Mutating a nanobody against a Brumimicrobium protein

The starting design is a 117-residue nanobody that lies across the β-strands of its target, a glycoside hydrolase family 43 C-terminal domain-containing protein from Brumimicrobium.

Target sequence: MKNNIKLLFSVLSLVFIFTACNKYEEGPKFSLLTKKARVSGTWKLEKTIDADGTVEYHNDTERMTIEKDGTVKLTEDGFSINGRWEFISDKEAISFIISVFGESVVENFTILRLKNKELWLKDSDGTQSHFAAV

Starting design: QVQLVESGGGLVQPGGSLRLSCAASRSLDIVKAAGWYRQAPGKERESVASHRNGDIPRYADSVKGRFTISRDNAKNTVYLQMNSLKPEDTAVYYCTTLYKGFALLSWGQGTQVTVSS

Co-folded model of the target and the binder:
């Protein structure tokens, strides 16, 4: 009876240790987030910085919604344009393919910053667009 | 961003002409393209005319030969000359621009064009 009780406590202790190791092996949920999951969401354009350093601040009516299924929607004052997006350049850049004026327009951006609340993109002309999560 | 104000709409008889104007709050030098969309009641918005920097203007088949897009950079204004108007051209007309360095568009408030007898 007493030896069986000691064995049960030892087994329970080992079970807790293995359970904790399994959780650590799965890692924190942030370590499981893909770059696609991190870029997905609704973003508002806060400012642009031209290649010469000129800064323009934007109002908060413009939105960019990036979805994990590869779609993107651009909206302003109730108007919207639909498109697609994909990573390029080994996920260091993002390509947007939007329908404008009945034609597909491709815009490629280098990703300068991707944090929980910040997305900074640079176009081929060197203009930076700084977005904040909504 | 660019603020856009459309004007020049109105009521006109079939076969008539109108010239729409789109005043931009910023220099047109910062836009990659400008264009016109229209939306009739109960229909989706459709492209009418566009002009990308360094390219020739483009038109929807339904307006080709009747409409002409142009711009006056000194006045920061985009125009749509509409000739030989038809009842099917009845819609709200919106000016739009594609920003330099952005993946975003700006839209005006729209101007009503009504073509009826």
């Amino acid at each position: 009876m007493k030896n069986n009780i000691k064995l049960l406590f030892s087994v329970l202790s080992l079970v807790f240790i293995f359970t904790a190791c399994n959780k650590y092996e799965e890692g924190p949920k942030f370590s499981l987030l893909t770059k696609k999951a991190r870029v997905s969401g609704t973003w508002k354009l806060e400012k642009t910085i031209d290649a010469d350093g000129t800064v323009e601040y934007h109002n908060d009516t413009e939105r960019m919604t990036i979805e994990k299924d590869g779609t993107v929607k651009l909206t302003e004052d109730g108007f919207s344009i639909n498109g697609r997006w994909e990573f390029i350049s080994d996920k260091e850049a993002i390509s947007f393919i939007i329908s404008v004026f009945g034609e597909s327009v491709v815009e490629n951006f280098t990703i300068l910053r991707l944090k929980n609340k910040e997305l900074w993109l640079k176009d081929s002309d060197g203009t930076q667009s700084h977005f904040a999560a909504v | 961003q660019v603020q856009l104000v459309e004007s020049g709409g109105g009521l006109v008889q079939p076969g008539g002409s109108l010239r729409l104007s789109c005043a931009a709050s910023r220099s047109l030098d910062i836009v990659k393209a400008a264009g016109w969309y229209r939306q009739a009641p109960g229909k989706e918005r459709e492209s009418v005319a566009s002009h990308r920097n360094g390219d020739i203007p483009r038109y929807a088949d339904s307006v080709k030969g009747r409409f002409t897009i142009s711009r006056d950079n000194a006045k920061n204004t985009v125009y749509l000359q509409m000739n030989s108007l038809k009842p099917e051209d009845t819609a709200v007309y919106y000016c739009t621009t594609l920003y330099k360095g952005f993946a975003l568009l700006s839209w005006g408030q729209g101007t009503q064009v009504t073509v009826s007898s």

Residues are numbered sequentially along each chain, not by an antibody scheme. The binder's Ala33, Tyr37, Ser47, Ser50 and Thr96 surround Phe101, which projects from a target loop. The binder's third variable loop, CDR3, covers target Leu45, Leu74, Ile81 and Phe109, while binder Arg26, Lys32 and Arg58 pair with target Glu56, Glu107 and Glu103, respectively.

Every structure and binding outcome here comes from computation, not measurement. Each variant is made from the best design so far, called the template, and compared with it.

1. Q: What do G101S and A103L, both in CDR3, do to the starting design? A: Predicted binding is improved, and this variant becomes the template. Leu103 keeps alanine's contact with target Phe109 and also reaches Phe131. Ser101 only grazes the target, giving up glycine's backbone hydrogen bond to target Asp123. Extra nonpolar packing may explain the gain, but neither mutation is tested alone.

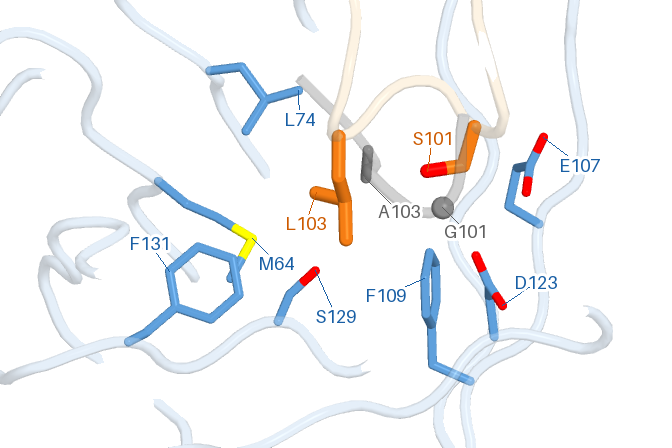
G101S and A103L, with old side chains in gray, new ones in orange and target residues, including Phe109, Asp123 and Phe131, in blue. Dashes in these pictures mark polar contacts in a single prediction; the text follows the consensus of the predictions, so the two can differ.

2. Q: How does G35V in CDR1 fare alongside L104T in CDR3? A: The modelled interaction gets weaker, so the template stays. Thr104 rests on target Leu45, where leucine had brushed Thr48 and His58, and Val35 lacks glycine's light contact with target Phe101. The binder shifts, gaining salt bridges while its Ala33, Tyr37 and Thr96 lose interactions with Phe101. The new charge pairs apparently cannot repay that loosened grip.

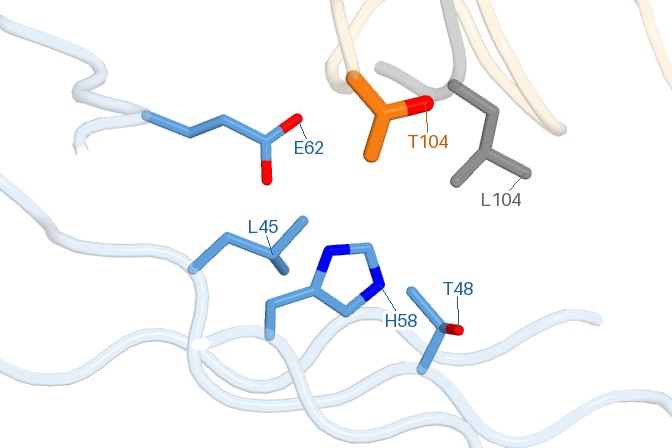
L104T beside target Leu45, Thr48, His58 and Glu62.

3. Q: What happens when CDR3 takes L98Y and L103R? A: Predicted affinity decreases, and both are dropped. Unlike leucine, Tyr98 engages target Ile98, Val100 and Glu107. Arg103, however, leaves target Phe109 and Phe131 for Leu45 and Thr48. The binder repositions, and its Lys100 loses a salt bridge to target Asp50. Putting a charge in place of a well-packed leucine is a plausible cause, though the pair cannot be separated.

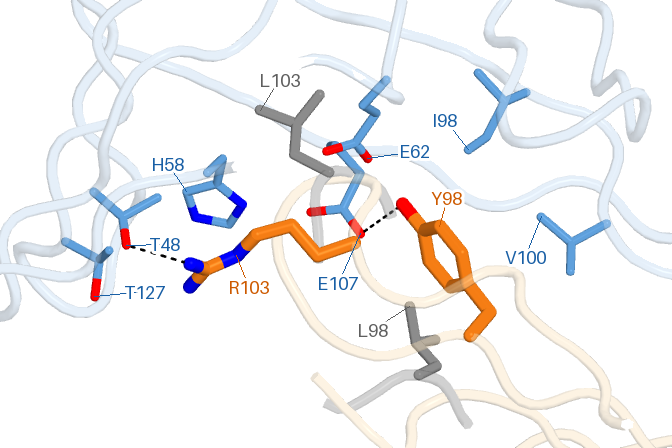
L98Y and L103R with target Thr48, Ile98, Val100 and Glu107.

4. Q: What about L98F alone? A: This is a predicted gain, and it carries forward. Leucine had no stable contact here, whereas Phe98 lies against target Ile81, Val100 and Phe101, suggesting that the ring fills a hydrophobic gap. Nearby, binder Tyr99 meets target Glu56 and binder Lys100 hydrogen-bonds to target Thr48, although binder Phe102 loses its packing against target Leu74, Phe96 and Ile98.

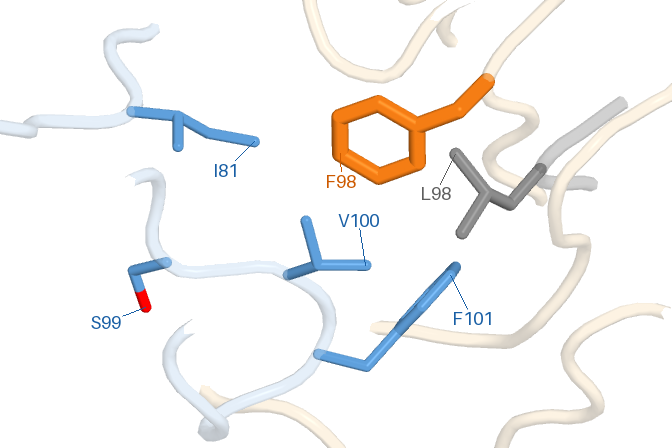
L98F near target Ile81, Val100 and Phe101.

5. Q: What comes of pairing A33Q in CDR1 with L104P in CDR3? A: The predicted loss is large, and neither is kept. In the template, Ala33 lightly touches target Val100 and Phe101, and Leu104 sits against target Leu45 and Phe131. The variant cannot be placed reliably, so there are no new contacts to explain the result. Glutamine might crowd the target loop, and proline might distort the CDR3 backbone.

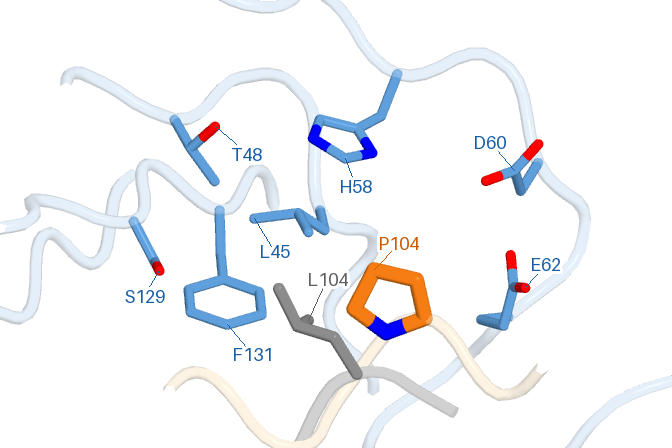
L104P with target Leu45, Glu62 and Phe131.

6. Q: How does L105I, a swap between isomers in CDR3, turn out? A: The modelled interaction gets stronger, and Ile105 joins the template. Both residues contact target Leu74 and Ile81 and make a backbone hydrogen bond to target Glu62. Elsewhere, binder Gln1 loses a hydrogen bond to target Asn59. These contacts do not explain the gain, though isoleucine's branching near the backbone may suit the local shape.

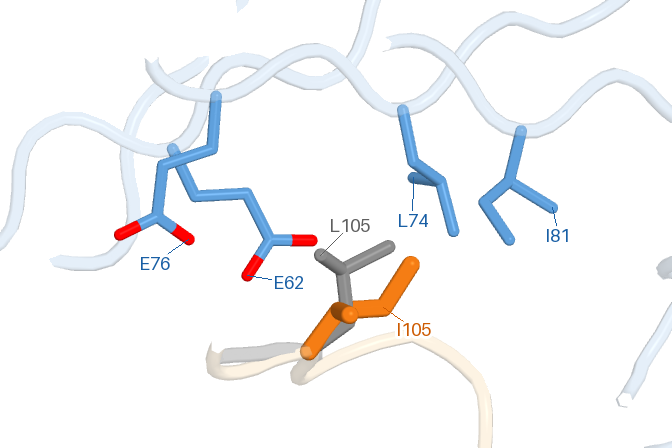
L105I beside target Glu62, Leu74 and Ile81.

7. Q: What follows from N53G in CDR2 together with F102I in CDR3? A: Predicted affinity increases, and both are retained. Position 53 has no lasting target contact before or after. Ile102 preserves phenylalanine's contacts with target Val100, Val105 and Glu107 and adds Phe96 and Ile98, while binder Leu103 reaches target Leu74. The smaller, branched side chain probably settles better among these nonpolar strand residues, but a contribution from Gly53 cannot be excluded.

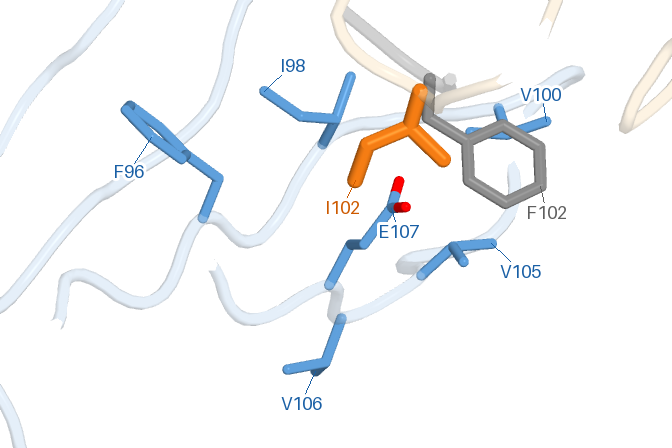
F102I among target Phe96, Ile98, Val100, Val105 and Glu107.

8. Q: What does A33P do in CDR1? A: Predicted binding is reduced, so alanine stays. Pro33 still touches target Phe101 and adds Val105. However, binder Ser47 loses its hydrogen bond to the Phe101 backbone, binder Phe98 comes off that same residue, and binder Ile102 leaves target Val100. The rigid ring seems to disturb how the target loop is seated.

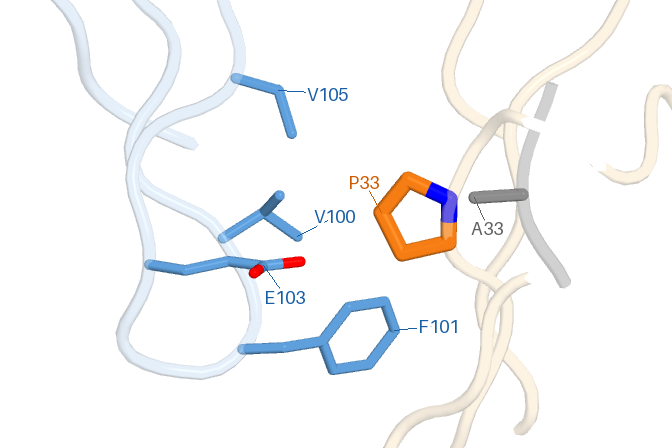
A33P near target Val100, Phe101 and Val105.

9. Q: And V31R, also in CDR1? A: Predicted affinity decreases sharply, and the mutation is discarded. Valine made no steady contact, while Arg31 forms a salt bridge with target Asp125. Yet binder Asp29 now lies close to that same negative charge, and the contacts lost with A33P are lost again. Repulsion and a less secure hold on the target loop probably outweigh the new bridge.

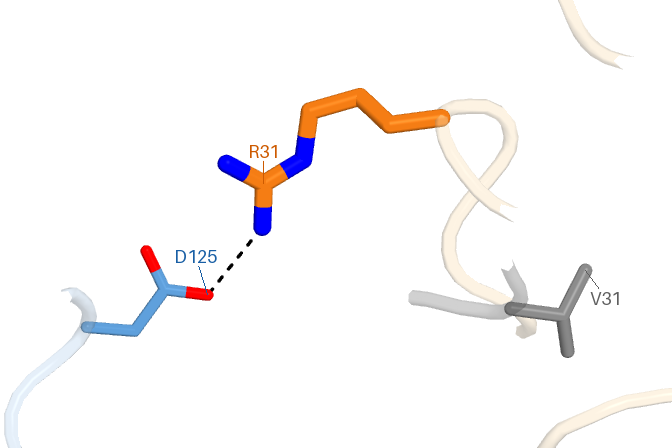
V31R and target Asp125, with the old binder laid onto the new pose.

10. Q: What is the effect of R58N in CDR2 plus L104K in CDR3? A: The result is a predicted loss, leaving the template as it is. The short, neutral Asn58 gives up arginine's salt bridge with target Glu103. Lys104 keeps leucine's contact with target Leu45 and hydrogen-bonds to target Ser129, but binder Lys100 loses its bond to target Thr48. The missing bridge, the charge beside a nonpolar residue, or both could be responsible.

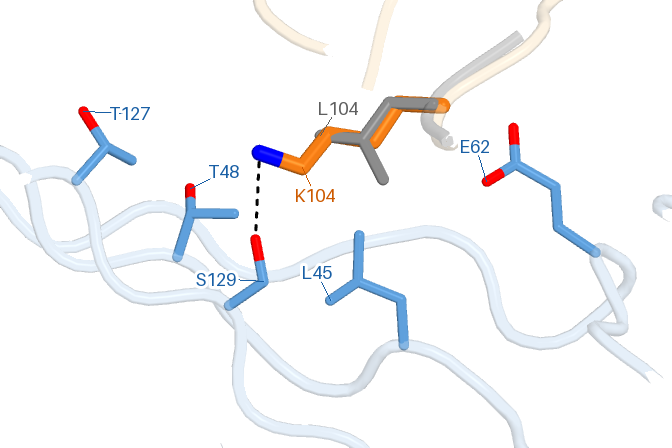
L104K with target Leu45, Thr48 and Ser129.

11. Q: How does the design respond to D55G in CDR2? A: Predicted binding is essentially unchanged, and the template keeps Asp55. Neither residue has a persistent contact with the target, which probably explains why removing the charged side chain matters so little.

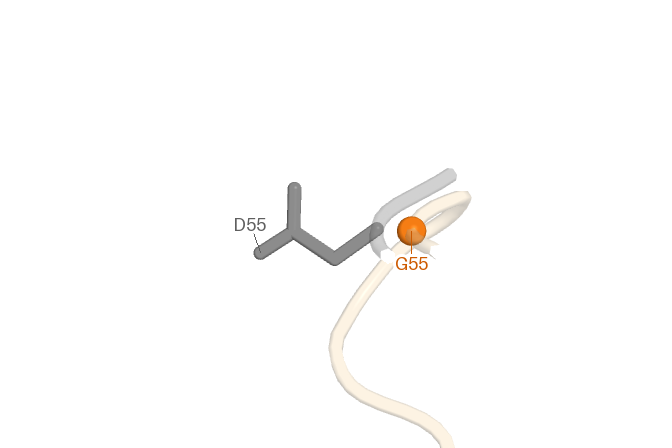
D55G, with no target residue close enough to be drawn.

12. Q: What does A33I bring to CDR1? A: The modelled interaction gets weaker, and the variant is set aside. Ile33 adds target Val100 to alanine's contact with Phe101, but binder Ile102 loses Val100 and binder Leu103 loses target Ile98. As with proline, extra bulk here appears to gain a local contact at the expense of CDR3 packing.

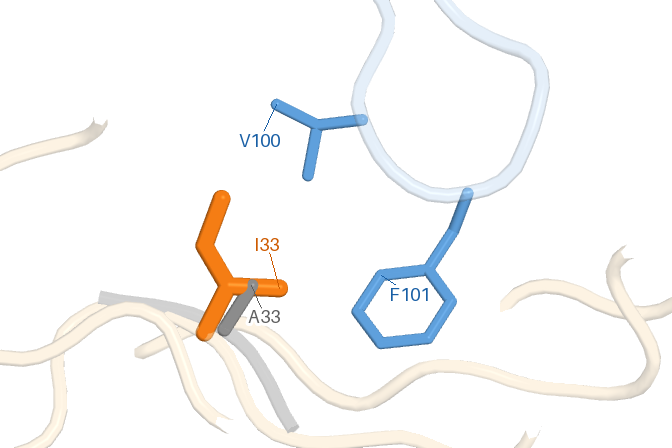
A33I beside target Val100 and Phe101.

13. Q: What if A33I and L104K are combined? A: Predicted binding is greatly reduced, and the template stands. Ile33 and Lys104 still touch target Phe101 and Leu45, respectively. The losses lie elsewhere: binder Ser47 no longer bonds to the target loop, and binder Lys100 parts from target Thr48 and Glu56. Since A33I alone costs less, Lys104 seems to add to the damage, perhaps by unsettling Lys100, which loses its Thr48 bond in both L104K variants.

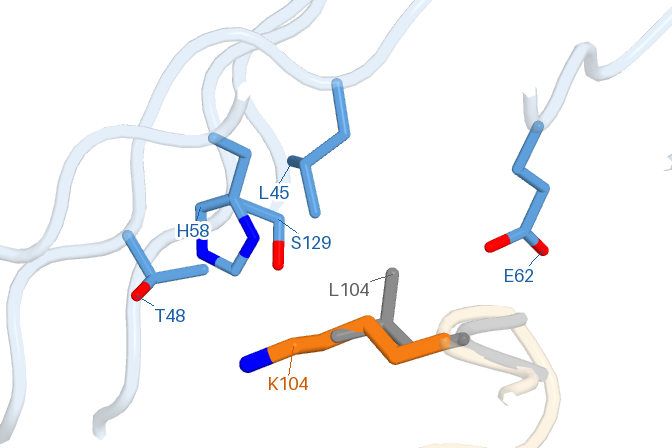
L104K near target Leu45, Thr48, His58 and Glu62.

14. Q: Where does K100R in CDR3 lead? A: Predicted affinity stays about level, and lysine remains. Arg100 preserves the salt bridge to target Asp50 and trades lysine's links to target Thr48 and Glu56 for a hydrogen bond to Thr127. Either positive side chain appears to suit this acidic patch.

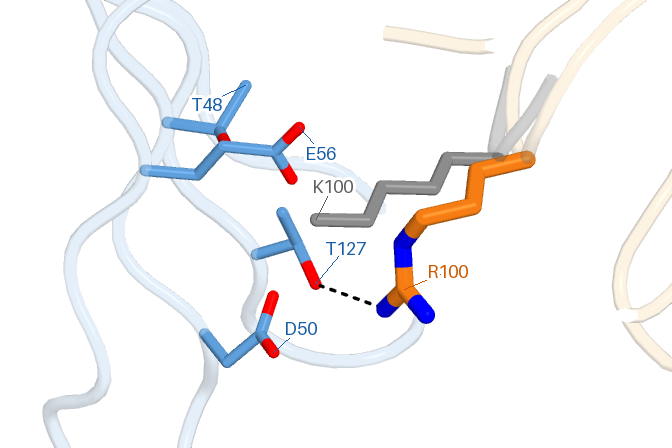
K100R with target Thr48, Asp50, Glu56 and Thr127.

15. Q: How does I105R fare in CDR3? A: The modelled interaction gets much weaker, so isoleucine is kept. Arg105 still lies against target Leu74 and Ile81 and adds a salt bridge with Glu62. Meanwhile, binder Lys100 loses target Thr48 and Glu56, and binder Leu103 loses target Ile98. Fitting a long, charged side chain onto this hydrophobic surface probably disrupts the rest of the loop.

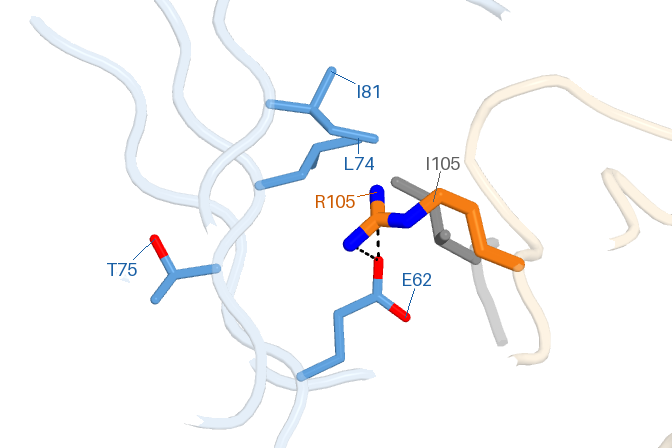
I105R beside target Glu62, Leu74 and Ile81.

The best design overall is variant 7, which carries N53G, L98F, G101S, F102I, A103L and L105I. Its predicted binding is far better than that of the starting design, and its interface is modelled with confidence.

Final design: QVQLVESGGGLVQPGGSLRLSCAASRSLDIVKAAGWYRQAPGKERESVASHRGGDIPRYADSVKGRFTISRDNAKNTVYLQMNSLKPEDTAVYYCTTFYKSILLISWGQGTQVTVSS

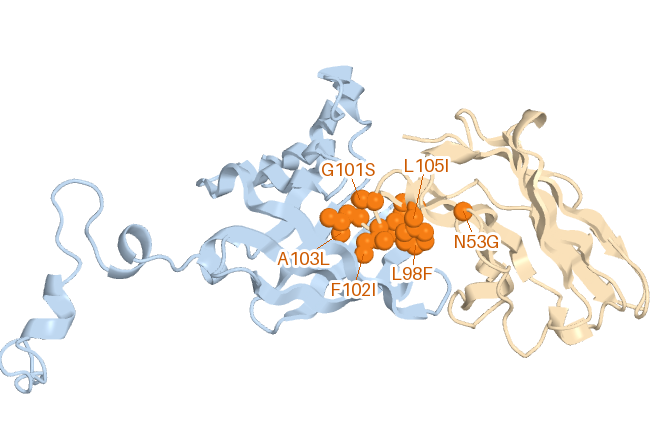
The whole final complex, with the target in pale blue, the binder in pale orange and side chains that differ from the start as orange spheres.

Against this target, the predictions favor a hydrophobic CDR3 with closely fitted side chains. Binder Phe98 supplies a ring against target Val100 and Phe101, and binder Ile105 covers target Leu74 and Ile81, with each choice supported by a single mutation. Binder Ile102 and Leu103, which each arrived with another mutation, spread branched nonpolar side chains over the strands around target Phe96 and Ile98. Binder Leu104 covers target Leu45, and the framework's Trp107 lies on target Phe79 and Ile81.

The predictions also favor an undisturbed pocket for target Phe101, with a small alanine at binder position 33 and hydrogen bonds from binder Tyr37 and Ser47. Around this core, positive binder residues at 26, 32, 52, 58 and 100 meet the target's acidic side chains, with lysine and arginine serving about equally at 100. The changes to avoid are larger residues at binder position 33, arginine at 31 or 105 and, less certainly, charges at 103 or 104. In these models, a new salt bridge does not make up for loosening the target loop or the hydrophobic packing.